The target is the thiamine import ATP-binding protein ThiQ.

Target sequence: MLSFDVSYHWHNFHAHYQAQLALGVTSILGASGGGKSTLLSLLGGYIEGQGSLQFAGQELLSLAPYERPITTLFQSDNLFPQLSVWDNIAIGLSPSRALSQAQQDKVNWALAQVQLQQHSDKFPDQLSGGQAQRVAIARVLVREKPILLLDEPFSALDPKLRSDMLHLIKTLTEQYQWTTIMVTHSPMDAILLGGQVLLVEEGKVAAQVPASVLRDPPSDSPFNRYLHVSPVAK

Starting minibinder sequence: MLSKKEAGKIAEEKAEKLVPKLKTMSKEELKELFKEVGKKYVEVMFDPNSSFEDQFYYFLALYSVEEELKKR

The two are predicted to dock like this:
Amino acid sequence: MLSFDVSYHWHNFHAHYQAQLALGVTSILGASGGGKSTLLSLLGGYIEGQGSLQFAGQELLSLAPYERPITTLFQSDNLFPQLSVWDNIAIGLSPSRALSQAQQDKVNWALAQVQLQQHSDKFPDQLSGGQAQRVAIARVLVREKPILLLDEPFSALDPKLRSDMLHLIKTLTEQYQWTTIMVTHSPMDAILLGGQVLLVEEGKVAAQVPASVLRDPPSDSPFNRYLHVSPVAK
Amino acid sequence: MLSKKEAGKIAEEKAEKLVPKLKTMSKEELKELFKEVGKKYVEVMFDPNSSFEDQFYYFLALYSVEEELKKR
Repeated sequence: MLSFDVSYHWHNFHAHYQAQLALGVTSILGASGGGKSTLLSLLGGYIEGQGSLQFAGQELLSLAPYERPITTLFQSDNLFPQLSVWDNIAIGLSPSRALSQAQQDKVNWALAQVQLQQHSDKFPDQLSGGQAQRVAIARVLVREKPILLLDEPFSALDPKLRSDMLHLIKTLTEQYQWTTIMVTHSPMDAILLGGQVLLVEEGKVAAQVPASVLRDPPSDSPFNRYLHVSPVAK
Repeated sequence: MLSKKEAGKIAEEKAEKLVPKLKTMSKEELKELFKEVGKKYVEVMFDPNSSFEDQFYYFLALYSVEEELKKR
């Protein structure tokens, strides 16, 4: 269980995020500028907040990013086009790619998880869009962190490919008992992933519900107001 | 503008020049450098207008400092 009660102040921006997240996928919805990126940066340790961030009985808030059991996949994370599939994954473990045998085993394991075992010698320009996305996921997997932060990782993909990637994330999260937190602007992504959904508005967690609630939210729910203005809600 | 492939090679060359300097730094200097590089990394990765060279460089720099810190 990941639990947080964290405050952050920057000029006139005041934020206070409070939630408890079980194992599995939690999606974050909310309008642009509502504080979703601030929350991810606080969880990752790239900006400093006050309060508590607890995982498995350990306080994380004072730990540097590299000391936290957290890894992040940013929307802007690109494959290195001059590096093979193998090297693009290996660089997540060591920038020199001079890997120990144990580290090489991790790369082989990650390739298996994303079904790219036979493509390790290929380069990014020889991959389909779906294969390139799976390499990016494998790079995150090799760090073997129990908490994954995903920042709009599939927003640019066609609907079928996006659905496939969401199912992959859901499957891996369930299989390895991760806490996966995914920022998305699509309520349909959250519904497909299942689990829990947070609504982040004005630097707060305004609501937390099961993802199934998004299909027909109660009339007094903050999600009803949010979805009323969303294109997907129509 | 540079291609992603050229940007990747330039970023690697910049990171290769950084690595020897890390080996001469104290643990406290490395912790401070990690903070500086980490701020840049997040700024670059959240900025839709950031160059591919910066994205690749700050990825490599962050992981290089992390790797050196793990040895200490």

All structures here are computed, so every effect on binding is a prediction rather than a measurement.

The first candidate combines Lys4→Glu and Glu66→Leu, and predicted binding moves sharply downward from the starting design, which serves as the reference until a candidate improves on it. Binder Lys4, in helix 1, hydrogen-bonds to target Asn78, while Glu66, in helix 3, lies against target Tyr66 and forms a salt bridge with target Arg143. The candidate cannot be placed reliably on the target. Leucine cannot keep the salt bridge, but either edit may be responsible.

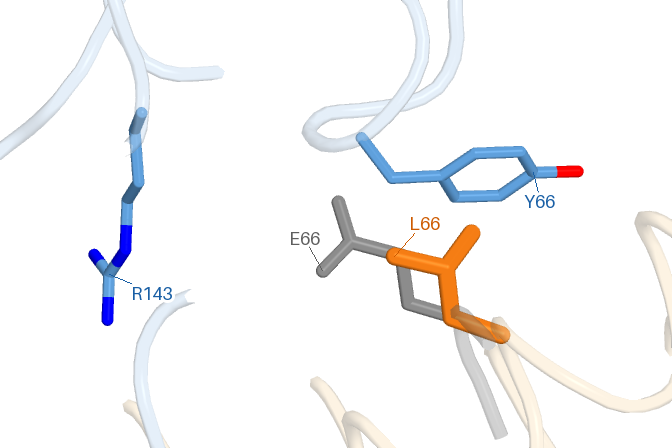
Glu66→Leu beside target Tyr66 and Arg143, with the old side chain gray, the new one orange and target residues blue. Only one of the repeated predictions is pictured each time, with dashes for its possible hydrogen bonds; some don't hold up in repeat predictions, and the text doesn't count them.

With Phe56→Tyr applied, binding is predicted to be reduced. In helix 3, the phenylalanine rests on target Asn78, Leu79, Phe80 and Pro81; tyrosine keeps Phe80 but shifts toward target Gln82 and Ile91. Binder Gly8 and Glu12 lose their hydrogen bonds to target Gln82, suggesting that accommodating the hydroxyl disturbs neighboring contacts.

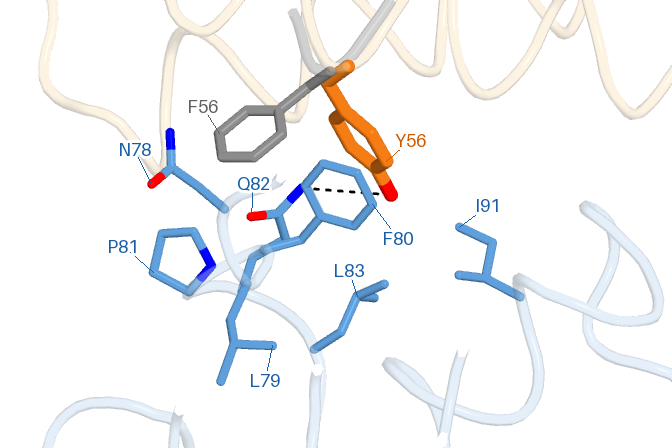
Phe56→Tyr with target Asn78 through Leu83 and Ile91.

The pair Gly38→Lys and Tyr63→Leu seems to hurt modeled binding severely. Binder Gly38, in helix 2, only grazes target Tyr46, whereas Tyr63, in helix 3, covers target Gly92, Pro95 and Arg143. No dependable complex emerges, so crowding by lysine and loss of aromatic packing both remain possible causes.

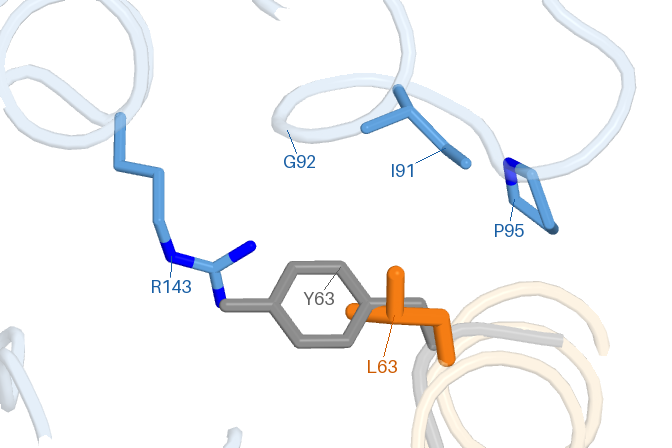
Tyr63→Leu near target Ile91, Gly92, Pro95 and Arg143.

Against the reference, the candidate with Phe56→Tyr and Glu67→Leu loses heavily on predicted affinity. Binder Glu67, in helix 3, touches target Ser94 and Pro95 and hydrogen-bonds to the serine, which a leucine side chain cannot do. That loss may compound the cost of the tyrosine, although the candidate's placement is too uncertain to tell.

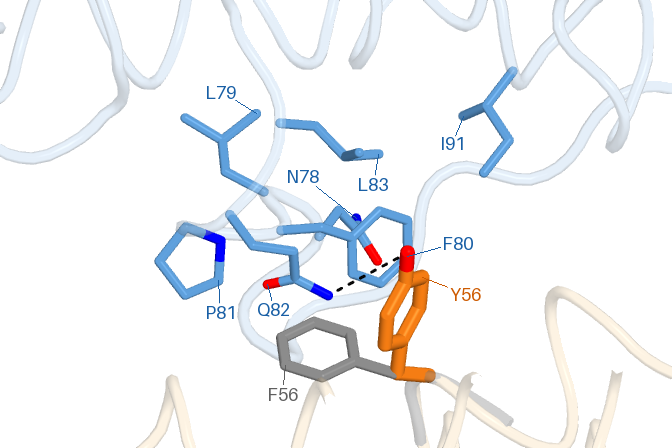
Phe56→Tyr beside target Asn78, Phe80, Gln82 and Ile91.

Compared with the reference, Glu12→Arg with Phe59→Leu is judged far worse in computed binding. Binder Glu12, in helix 1, hydrogen-bonds to target Gln82 and pairs with target Arg97; Phe59, in helix 3, nestles against target Phe80, Ile91 and Arg139. Charge repulsion and reduced packing are both plausible, but no trustworthy arrangement is available to distinguish them.

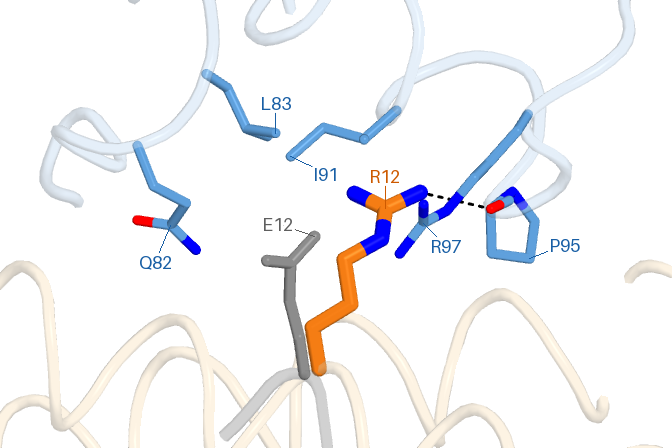
Glu12→Arg near target Gln82, Leu83 and Arg97.

For Lys5→Arg with Tyr41→Glu, the predicted direction of binding is steeply downward. Binder Lys5, in helix 1, leans on target Pro81, and Tyr41, in helix 2, meets target Tyr46 and Phe74. The candidate finds no convincing position. A carboxylate would probably suit those aromatic partners poorly, though its effect is not isolated.

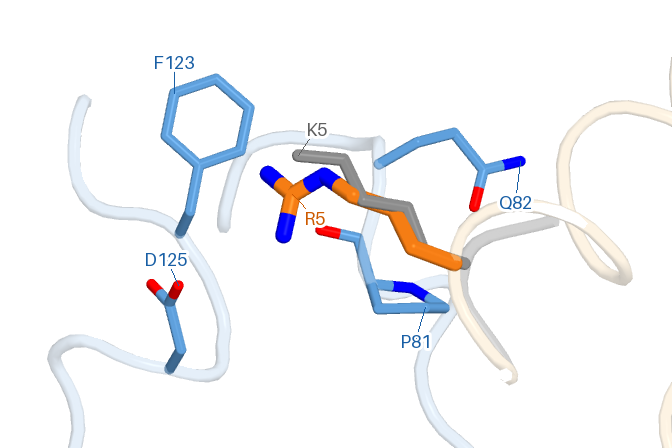
Lys5→Arg, laid onto the earlier design's pose, with target Pro81, Gln82, Phe123 and Asp125.

With Tyr41→Val alone, binding is expected to weaken. Valine retains contact with target Phe74 but loses target Tyr46. The short, branched side chain apparently cannot span both rings as tyrosine does.

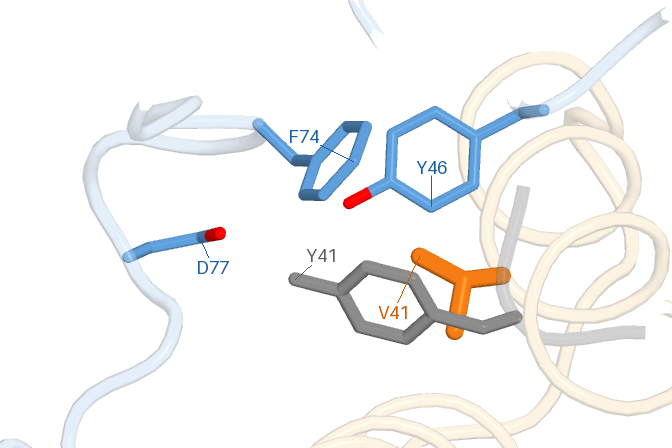
Tyr41→Val with target Tyr46, Phe74 and Asp77.

The edit Gln55→Trp appears to harm predicted binding greatly. Binder Gln55, in helix 3, hydrogen-bonds to target Asn78, and its replacement leaves no reliably modeled complex. A bulky indole may fit badly where a slim amide meets this polar loop.

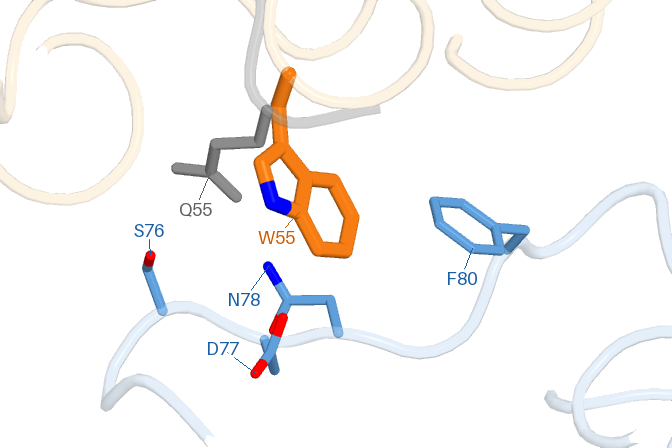
Gln55→Trp beside target Ser76, Asp77, Asn78 and Phe80.

Against the reference, Phe56→Gln wins on predicted affinity. Glutamine gives up some of the ring's packing but keeps target Phe80 and adds a hydrogen bond to the backbone of target Asn78. Binder Phe52 now reaches target Asn78 and Pro81, and binder Gln55 touches target Ser76. A flexible amide seems to suit this loop's backbone better than phenylalanine or tyrosine does. This candidate becomes the reference.

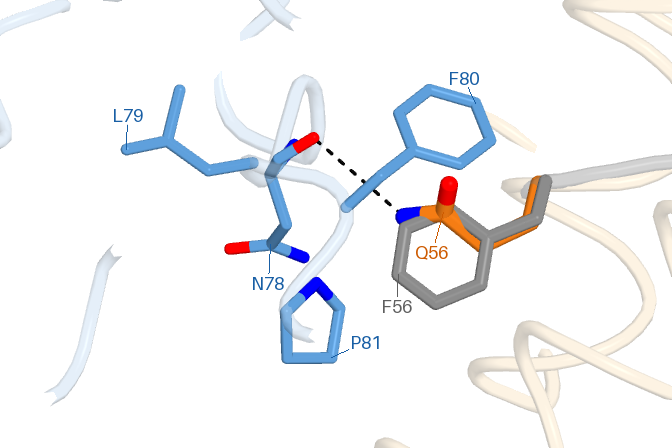
Phe56→Gln with target Asn78, Leu79, Phe80 and Pro81.

The candidate carrying Lys5→Thr and Phe46→Trp is judged worse in modeled binding than the new reference. Threonine trades lysine's contact with target Pro81 and salt bridge to target Asp125 for contact with target Gln82. In helix 2, Phe46 sits against target Ser37, Leu40, Phe74 and Asp151; tryptophan exchanges Leu40 for Ser41 and hydrogen-bonds to Asp151. Binder Gln56 also loses its backbone hydrogen bond. The losses may outweigh the new bond, but neither edit can be singled out.

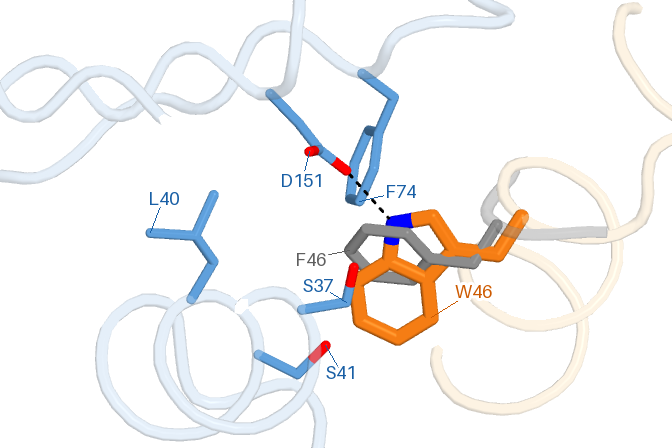
Phe46→Trp among target Ser37, Leu40, Ser41, Phe74 and Asp151.

Tyr41→Met sends predicted binding sharply downward. Methionine still touches target Tyr46 and Phe74, while binder Gln55 leaves target Ser76 and binder Gln56 switches backbone partner from target Asn78 to Leu79. These changes hardly explain so large a drop. Taken with the valine result, it suggests that tyrosine supplies something aliphatic side chains lack.

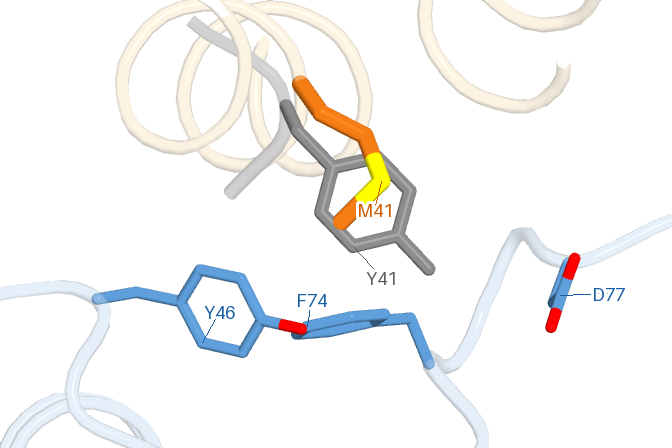
Tyr41→Met beside target Tyr46, Phe74 and Asp77.

With Phe46→Gln and Tyr63→Arg applied, binding is predicted to be enhanced. Binder Gln46 keeps contact with target Phe74 and hydrogen-bonds to target Ser41, plausibly suiting this partly polar patch. Binder Arg63 retains target Pro95 from the tyrosine's contacts but lies near the like charge of target Arg143, so its benefit is unclear. Binder Gln56 now bonds to the backbone of target Leu79, and binder Leu60 moves from target Ile91 to Pro95. Both edits enter the reference, and the gain cannot be assigned to either alone.

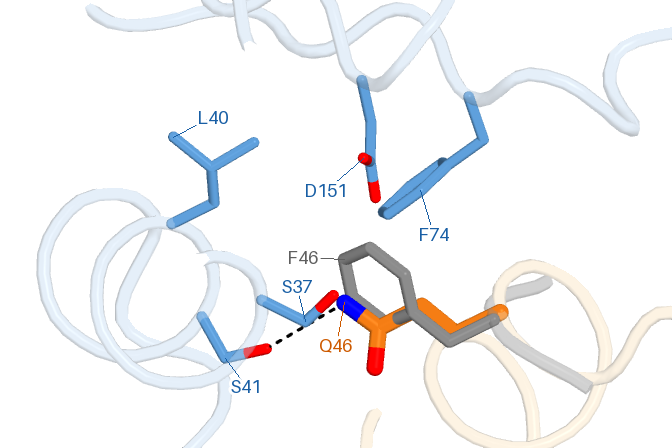
Phe46→Gln among target Ser37, Leu40, Ser41, Phe74 and Asp151.

Gln56→His seems to hurt computed binding. Histidine lies against target Leu79 and Phe80 but lacks glutamine's hydrogen bond to the Leu79 backbone. Polarity alone is apparently insufficient, perhaps because a rigid ring cannot aim its donor as the amide does.

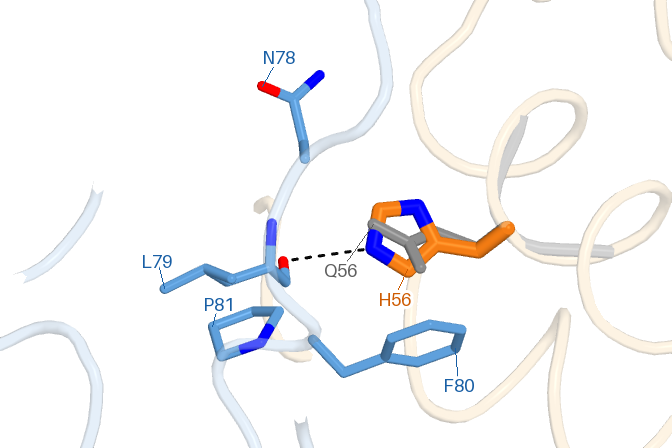
Gln56→His with target Asn78, Leu79, Phe80 and Pro81.

Against the reference, Phe34→Glu with Phe52→Tyr roughly ties on predicted affinity. In helix 2, glutamate preserves the contacts with target Pro65 and Tyr66 and adds a hydrogen bond to the latter's backbone. In helix 3, Tyr52 keeps target Pro81 and bonds to the backbone of target Leu79, while binder Gln56 loses that bond and binder Tyr41 loses target Tyr46. Gains and losses may cancel, and neither edit is kept.

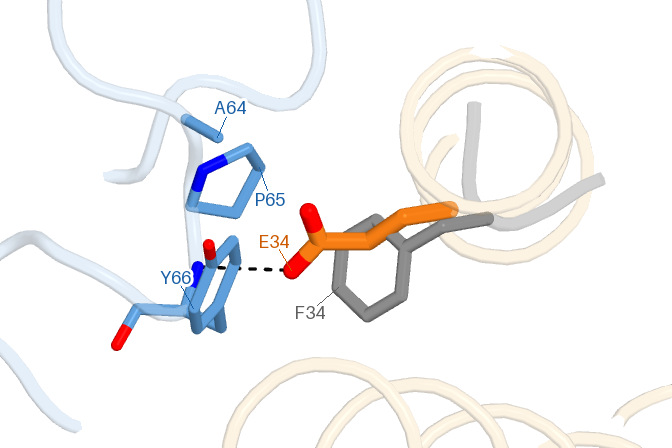
Phe34→Glu near target Ala64, Pro65 and Tyr66.

The Val19→Thr candidate is judged about equivalent to the reference in modeled binding. Neither side chain at this helix 1 position makes lasting contact with the target, which probably explains the indifference. Valine stays.

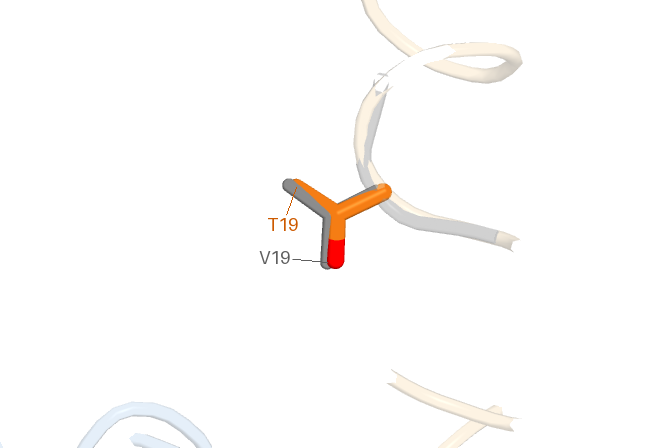
Val19→Thr, with no target residue close enough to be drawn.

For Lys5→Arg with Leu69→Gly, predicted binding shows no clear movement. Where lysine touches only target Gln82, arginine adds packing and a backbone hydrogen bond at target Pro81, plus a salt bridge to target Asp125. Glycine, in helix 3, gives up most of leucine's contact with target Tyr66. The effects may offset each other, and the reference stands.

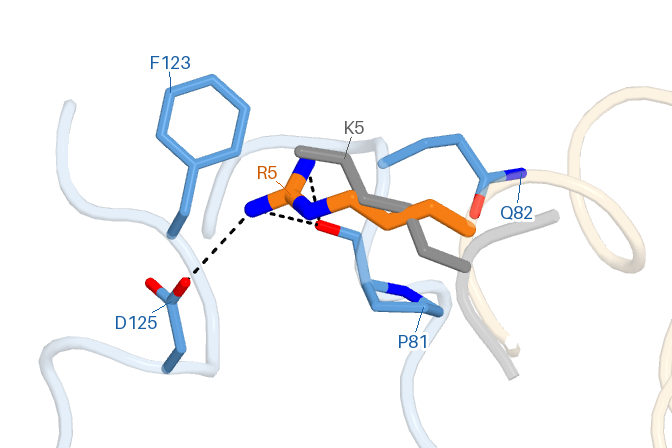
Lys5→Arg with target Pro81, Gln82, Phe123 and Asp125.

With Glu12→Gln applied, binding is expected to be roughly maintained. Glutamine keeps the hydrogen bond to target Gln82 but loses the salt bridge to target Arg97, suggesting that this charge pair contributes little. The edit is not carried forward.

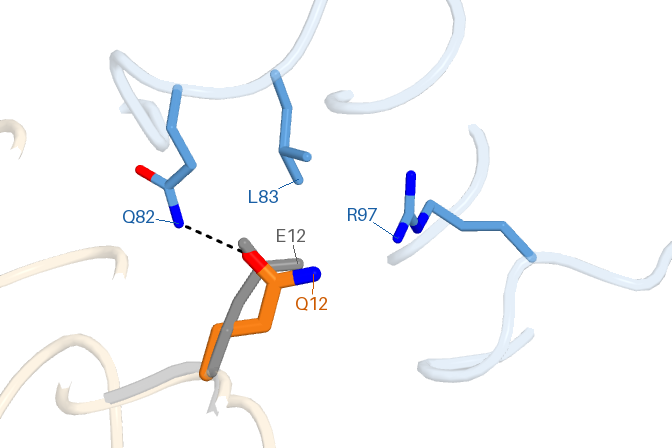
Glu12→Gln beside target Gln82, Leu83 and Arg97.

Together, Lys5→Ser and Lys31→Ile appear to damage predicted binding badly. Serine touches target Pro81 in place of Gln82, and in helix 2, isoleucine loses lysine's glancing contact with target Tyr66. Such modest contact changes do not account for the size of the decline.

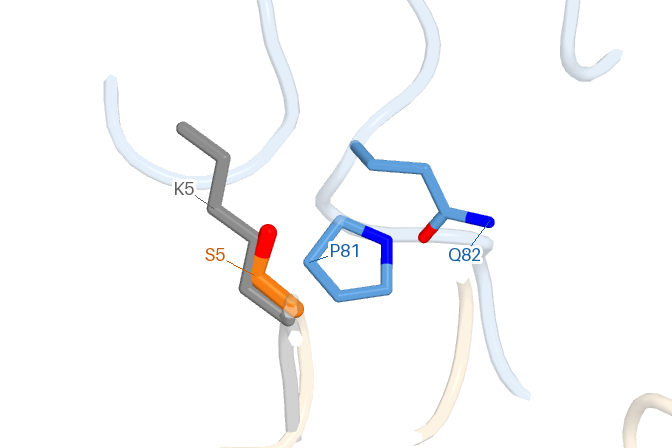
Lys5→Ser near target Pro81 and Gln82.

The best design overall carries Phe46→Gln, Phe56→Gln and Tyr63→Arg. Its interface is modeled with confidence, and it is predicted to bind far better than the starting design.

Final sequence: MLSKKEAGKIAEEKAEKLVPKLKTMSKEELKELFKEVGKKYVEVMQDPNSSFEDQQYYFLALRSVEEELKKR

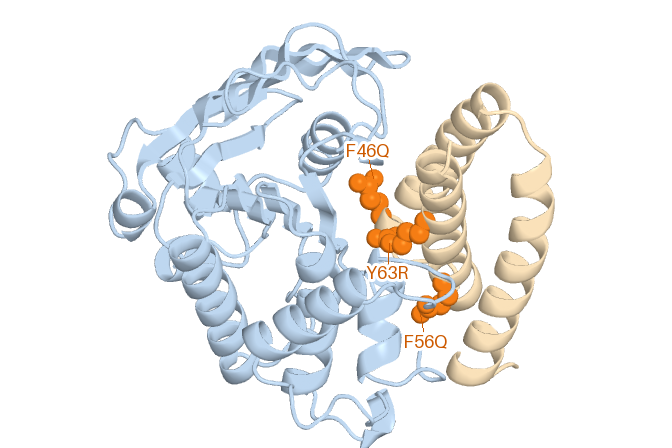
The whole final complex, with the target pale blue, the binder pale orange and side chains that differ from the start as orange spheres.

The predictions favor a binder that offers flexible amides to the target's polar groups while preserving aromatic packing. The clearest preferences are glutamine at binder position 56, reaching the backbone of target Asn78 or Leu79, and tyrosine at position 41, spanning target Tyr46 and Phe74. Binder Gln55 is best left beside target Asn78, and Gln46, facing target Ser41, is favored in combination with binder Arg63. Binder Phe59 against target Phe80 and Ile91, and binder Glu66 opposite target Arg143, also seem worth keeping, although each is changed only alongside another edit. At binder position 12, either glutamate or glutamine serves to bond with target Gln82.

The predictions disfavor rings at binder position 56, tryptophan at 55, and valine or methionine at 41. More tentatively, they favor a long basic side chain at position 5 over serine or threonine, both of which appear only in paired edits.